Researcher: The target is the ADF-H domain-containing protein from Eimeria, with this sequence: MEAPKGLSENLQAREPRPPGVYTLHADVELLLDQIRQGTCKDSIIQLLVDPETCQISAKKTLPFDSSSRKERLNWILCSAKEEGPSLFVFRIDLRSNSPEWALLVWAPKSSLSVAERAFYFTALSWLSSSFVDTNLPREFYVTEEAEMPVFKWT

The starting minibinder is: MELSPEVRYVIQAFLNTIRSMRRLYRRRGRRISRRRIRRLMENVPYYADLPPEDTEIVERYVFERI

Modeller: Every structure and effect here comes from a prediction model, with no binding measurements behind it.

Researcher: What does Met21→Ala do to the binder?

Modeller: It is predicted to weaken binding greatly. Met21, in the binder's first helix, rests against target Trp126 and Ser129, while the alanine variant has no reliable bound pose. A methyl group is probably too short to cover the tryptophan ring.

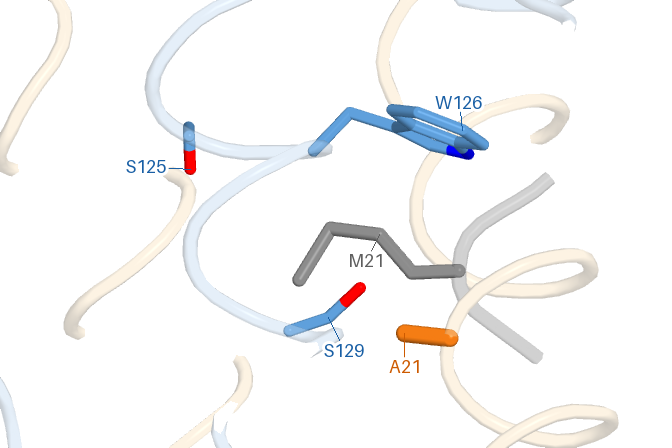
Met21→Ala near target Ser125, Trp126 and Ser129, with the old side chain gray, the new one orange and target residues blue. The close-ups each come from a single predicted structure, whose polar contacts are dashed; the discussion ignores those that don't recur across predictions.

Researcher: And Arg36→Tyr, in the binder's second helix?

Modeller: That is expected to reduce affinity sharply. The arginine forms a salt bridge with target Glu139 and hydrogen bonds to Ser128 and the Ser125 backbone. With tyrosine, the binder's placement becomes uncertain, plausibly because a neutral, rigid ring cannot reproduce that network.

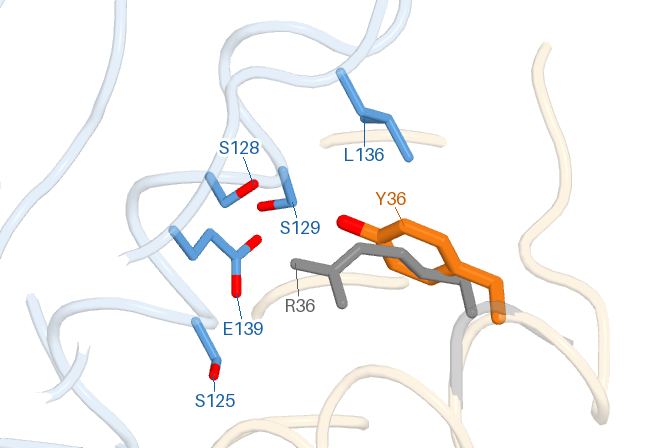
Arg36→Tyr beside target Ser125, Ser128 and Glu139.

Researcher: What about Ser20→Val with Arg36→Asn?

Modeller: The pair is predicted to weaken binding severely, leaving no dependable pose. Valine lacks the hydroxyl that bonds binder Ser20 to target Trp126, and asparagine lacks the charge and reach of arginine toward target Glu139. Either loss could be responsible.

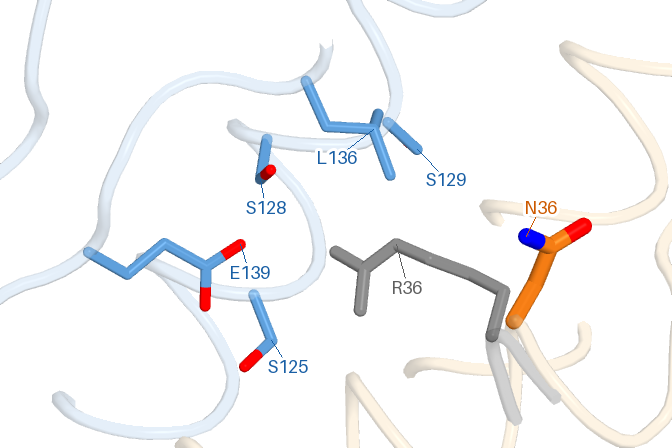
Arg36→Asn beside target Ser125, Ser128 and Glu139.

Researcher: How do Ser20→Pro, Tyr25→Leu and Ala48→Ser fare together?

Modeller: They are expected to reduce affinity greatly. Binder Ser20 bonds to target Trp126, Tyr25 lies against target Ser129 and Val132, and Ala48 grazes target Val114, Arg117 and Phe121. The variant cannot be placed with confidence. Proline may disrupt the first helix, but its effect is not isolated.

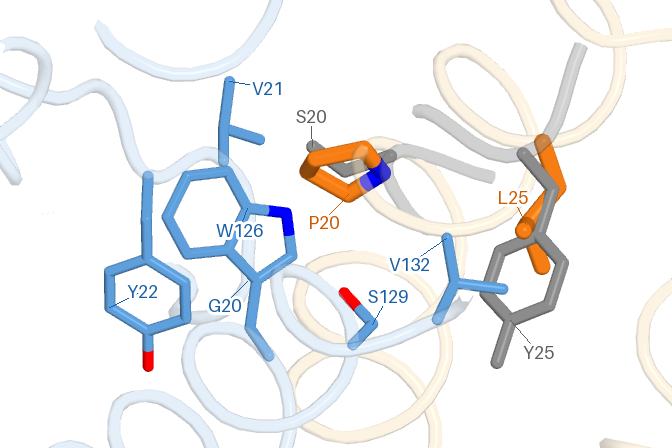
Ser20→Pro and Tyr25→Leu near target Gly20, Trp126, Ser129 and Val132.

Researcher: And Tyr25→Met alone?

Modeller: This is predicted to weaken binding, and the pose is again uncertain. Tyrosine's broad ring may cover target Ser129 and Val132 better than a slender, flexible chain can.

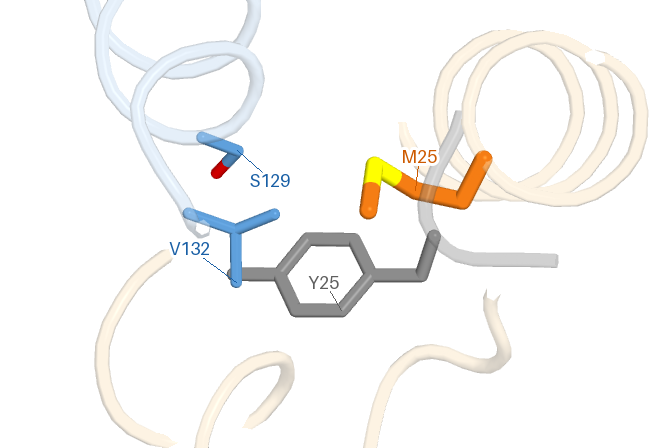
Tyr25→Met next to target Ser129 and Val132.

Researcher: Suppose the substitutions are Arg28→Gln, Asn43→Tyr and Tyr47→Leu.

Modeller: That combination is expected to reduce affinity steeply, with no convincing pose. Binder Arg28 touches target Val132 and pairs with Asp133, despite the like charge of target Arg36 nearby. In the second helix, Tyr47 lies against target Phe121 and Tyr141, while Asn43 only brushes target Glu139 and Tyr141. Losing the salt bridge or the ring at 47 could matter, as could added bulk at 43.

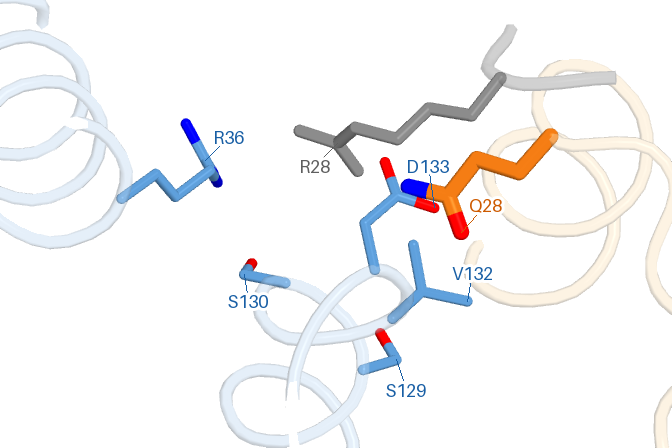
Arg28→Gln near target Arg36, Val132 and Asp133.

Researcher: What happens with Val10→Leu and Asp49→Glu?

Modeller: They are predicted to strengthen binding greatly, and this becomes the parent sequence. Val10, in the first helix, has no stable target contact, whereas leucine just reaches target Ala118. In the binder's loop, Asp49 pairs with target Arg117, but glutamate finds no lasting partner here. Elsewhere, binder Met21 shifts from target Ser129 to Ser125, Leu24 gains Ser129, and Val44 gains Ala118. The helices may sit better, though these contacts do not readily explain so large a gain.

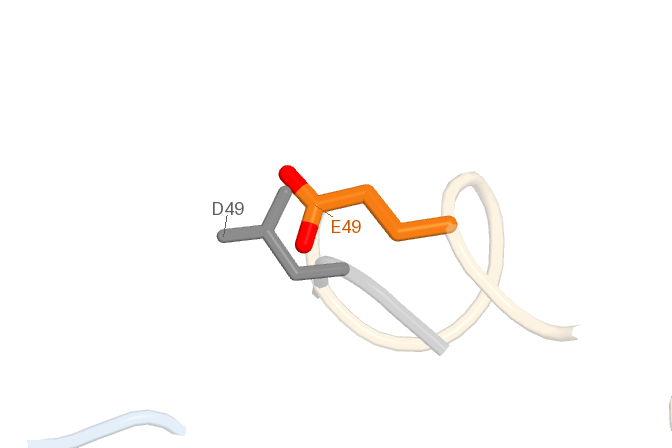
Asp49→Glu, with no target residue close enough to be drawn.

Researcher: What does Ala13→Leu do in the first helix?

Modeller: It is expected to enhance affinity, so it joins the parent sequence. Alanine touches only target Pro19; leucine also reaches Ala118, Phe119 and Thr122, apparently filling a largely nonpolar hollow between a target loop and helix. Binder Asn16 gains contact with target Gly20 and Val21, and binder Arg36 bonds to the target's Ser125 backbone, while binder Tyr9 and Leu40 lose some packing.

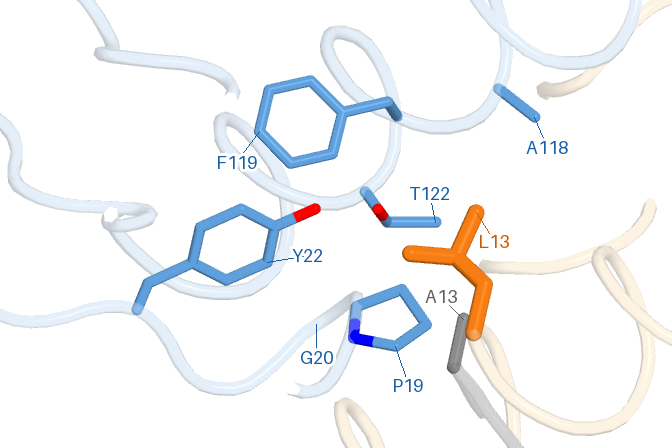
Ala13→Leu among target Pro19, Ala118, Phe119 and Thr122.

Researcher: How about Pro5→Gln, Asn43→Asp and Val44→Glu?

Modeller: These are predicted to weaken binding drastically, with no trustworthy pose. In the parent sequence, Pro5 has no persistent contact, Asn43 hydrogen bonds to target Tyr141, and Val44 sits against target Ala118 and Phe121. Burying acidic groups on this nonpolar patch is probably costly, though no substitution can be singled out.

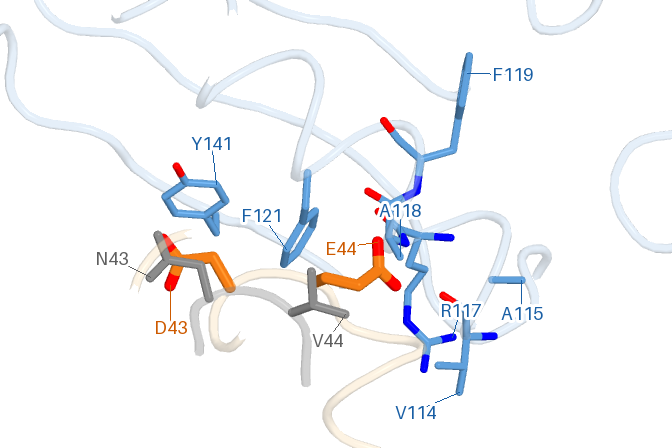
Val44→Glu and Asn43→Asp near target Ala118, Phe121 and Tyr141.

Researcher: And Gln12→Arg, in the first helix?

Modeller: It is expected to leave affinity about the same. Both side chains lean on target Pro19, and the charge finds no partner. Binder Leu40 regains target Ser125, but the parent sequence stays.

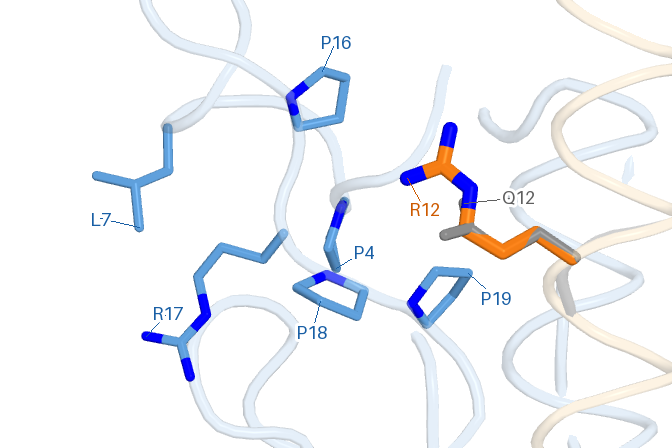
Gln12→Arg beside target Pro18 and Pro19.

Researcher: What follows from Leu13→Glu with Tyr46→Lys?

Modeller: The pair is expected to reduce affinity greatly, and the pose becomes unreliable. Binder Tyr46 only skims target Val114, whereas Leu13 nestles among target Pro19, Ala118, Phe119 and Thr122. A charge in that hollow is the likelier cause, although both change together.

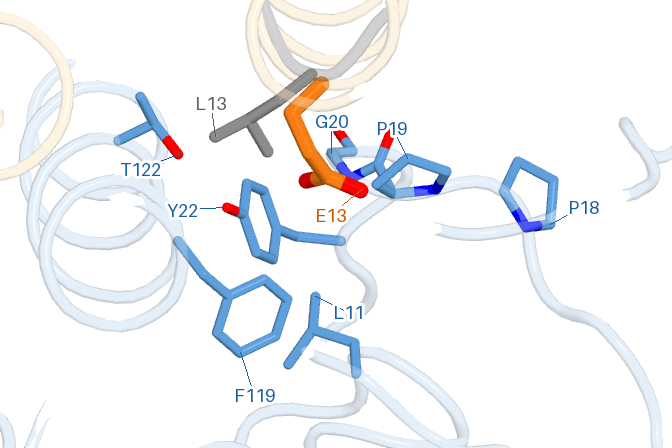
Leu13→Glu near target Pro19, Phe119 and Thr122.

Researcher: What if Gln12→Arg comes with Arg19→Glu?

Modeller: Predicted binding is essentially unchanged, and neither is kept. Binder residue 12 still touches target Pro19. Binder residue 19 makes no sustained contact with either charge, which probably explains why the reversal is tolerated.

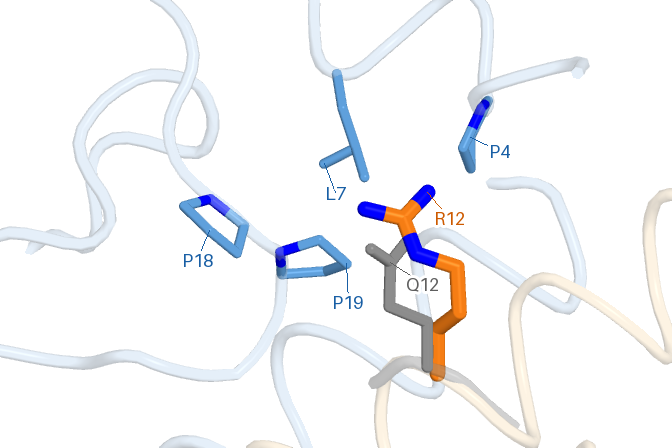
Gln12→Arg near target Pro4, Leu7 and Pro19.

Researcher: And Asn43→Arg?

Modeller: Expected affinity holds roughly level, so the parent sequence stands. Arginine still lies against target Tyr141, but trades the hydrogen bond for a salt bridge with target Glu139. Binder Arg36 loses its bond to target Ser125, Leu40 moves from target Thr122 to Ser125, and Glu49 leaves target Val114. Gains and losses may cancel.

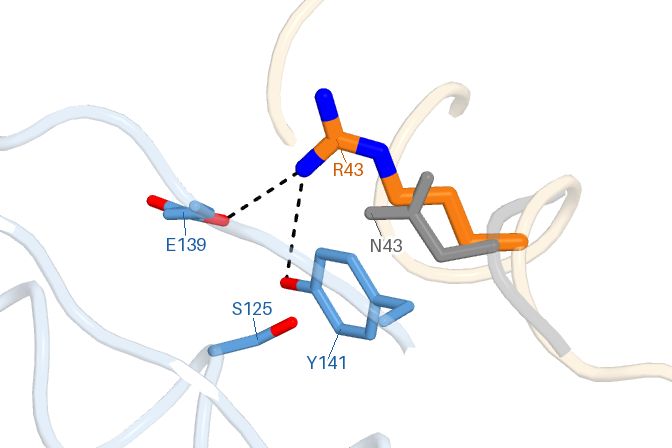
Asn43→Arg beside target Glu139 and Tyr141.

Researcher: What does the reversion Glu49→Asp do?

Modeller: It is predicted to leave binding much as it is, and Glu49 stays. In the current parent sequence, glutamate touches target Val114 and pairs with Arg117, while aspartate holds neither. Those contacts seem dispensable, suggesting that Leu10 supplies more of the earlier paired gain.

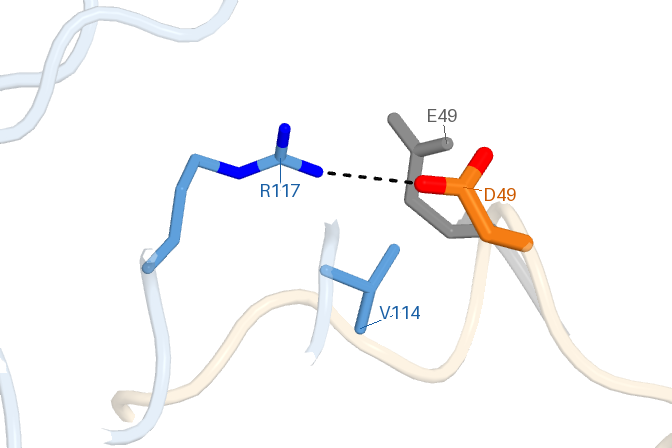
Glu49→Asp near target Val114 and Arg117.

Researcher: And Gln12→Ala?

Modeller: No appreciable change in affinity is expected, and Gln12 remains. Even alanine touches target Pro19, so length seems unimportant here. Binder Leu40 picks up target Ser125, while Glu49 releases target Val114 and Arg117.

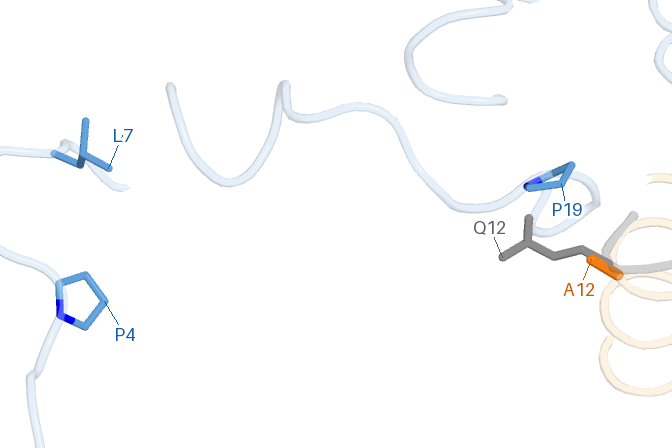
Gln12→Ala near target Pro4, Leu7 and Pro19.

Researcher: How do Leu24→Asn, Asn43→Leu and Val44→Phe turn out?

Modeller: Together they are predicted to strengthen binding, and all enter the parent sequence. In the first helix, Leu24 lies against target Trp126 and Ser129; asparagine offers that serine a hydrogen bond. Leu43 gives up the hydrogen bond to target Tyr141 but touches both its ring and Phe121, a reasonable match for a nonpolar side chain. Phe44 loses valine's packing on target Ala118 and Phe121 and merely grazes Val114. The credit cannot be divided among them.

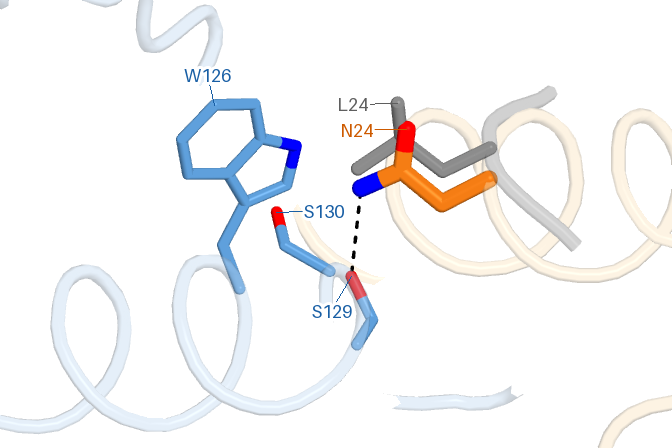
Leu24→Asn beside target Trp126, Ser129 and Ser130.

Researcher: What about Phe44→Leu?

Modeller: It is expected to enhance affinity and is carried forward. Leucine only brushes target Ala118, much as phenylalanine brushes Val114. However, binder Tyr47 gains packing on target Tyr141, and the backbone of binder Ala48 bonds to target Arg117. The smaller side chain may let the second helix settle more snugly.

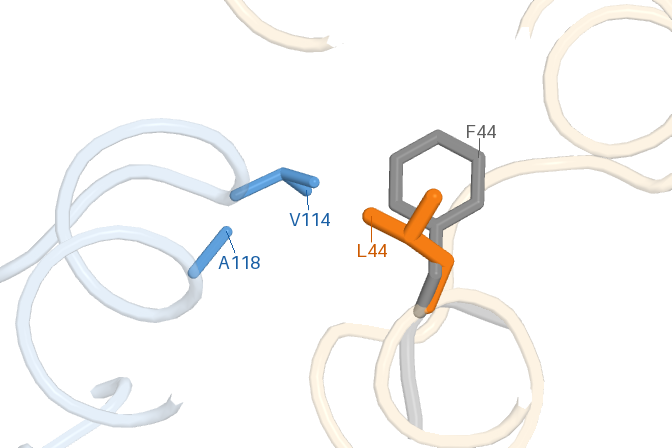
Phe44→Leu near target Val114 and Ala118.

Researcher: And Leu13→Phe, Asn16→Thr and Tyr47→Met?

Modeller: This variant is predicted to weaken binding substantially and is not kept. Phe13 retains target Ala118, Phe119 and Thr122 but loses Pro19. Thr16 keeps target Val21, without asparagine's contact with Gly20 or its bond to the Pro19 backbone. Met47 retains target Phe121 and exchanges Tyr141 for Ala118 and a backbone bond to Arg117. Binder Ser20 gains a bond to target Trp126, but Gln12, Ala48 and Leu50 lose contacts. A looser hold on the target's Pro19 loop and Tyr141 may explain the decline.

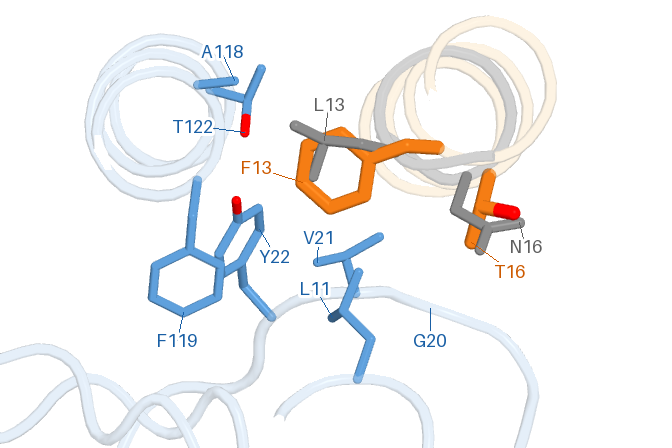
Leu13→Phe and Asn16→Thr near target Gly20, Val21, Phe119 and Thr122.

Researcher: Which design comes out best?

Modeller: The one carrying Val10→Leu, Ala13→Leu, Leu24→Asn, Asn43→Leu, Val44→Leu and Asp49→Glu. It has a confidently modelled interface and is predicted to bind far more strongly than the starting design.

Its sequence is: MELSPEVRYLIQLFLNTIRSMRRNYRRRGRRISRRRIRRLMELLPYYAELPPEDTEIVERYVFERI

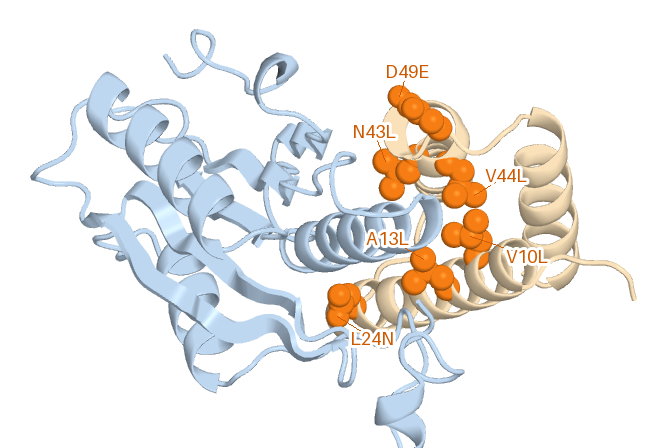
The final complex, with the target pale blue, the binder pale orange and side chains that differ from the start as orange spheres.

Researcher: What does this target want from a binder?

Modeller: Along the binder's first helix, the predictions favor leucine at 13 in the hollow by target Pro19 and Phe119, a long nonpolar side chain at 21 against target Trp126, and an aromatic ring at 25 over target Val132. Arginine at 36, paired with target Glu139, is also favored.

Support for Leu10, the hydrogen bonds of Asn16 and Asn24, and the salt bridge from Arg28 to target Asp133 comes only from combined substitutions. The same holds for Leu43 and Tyr47 against target Phe121 and Tyr141. At 44, leucine is preferred to phenylalanine. Binder positions 12 and 19 look tolerant, and either acid serves at 49.

The predictions argue against shortening Met21, replacing binder Arg36 or removing the ring at 25. Less directly, they discourage proline within the first helix and acidic side chains at 13, 43 or 44, where the binder meets largely nonpolar target surface.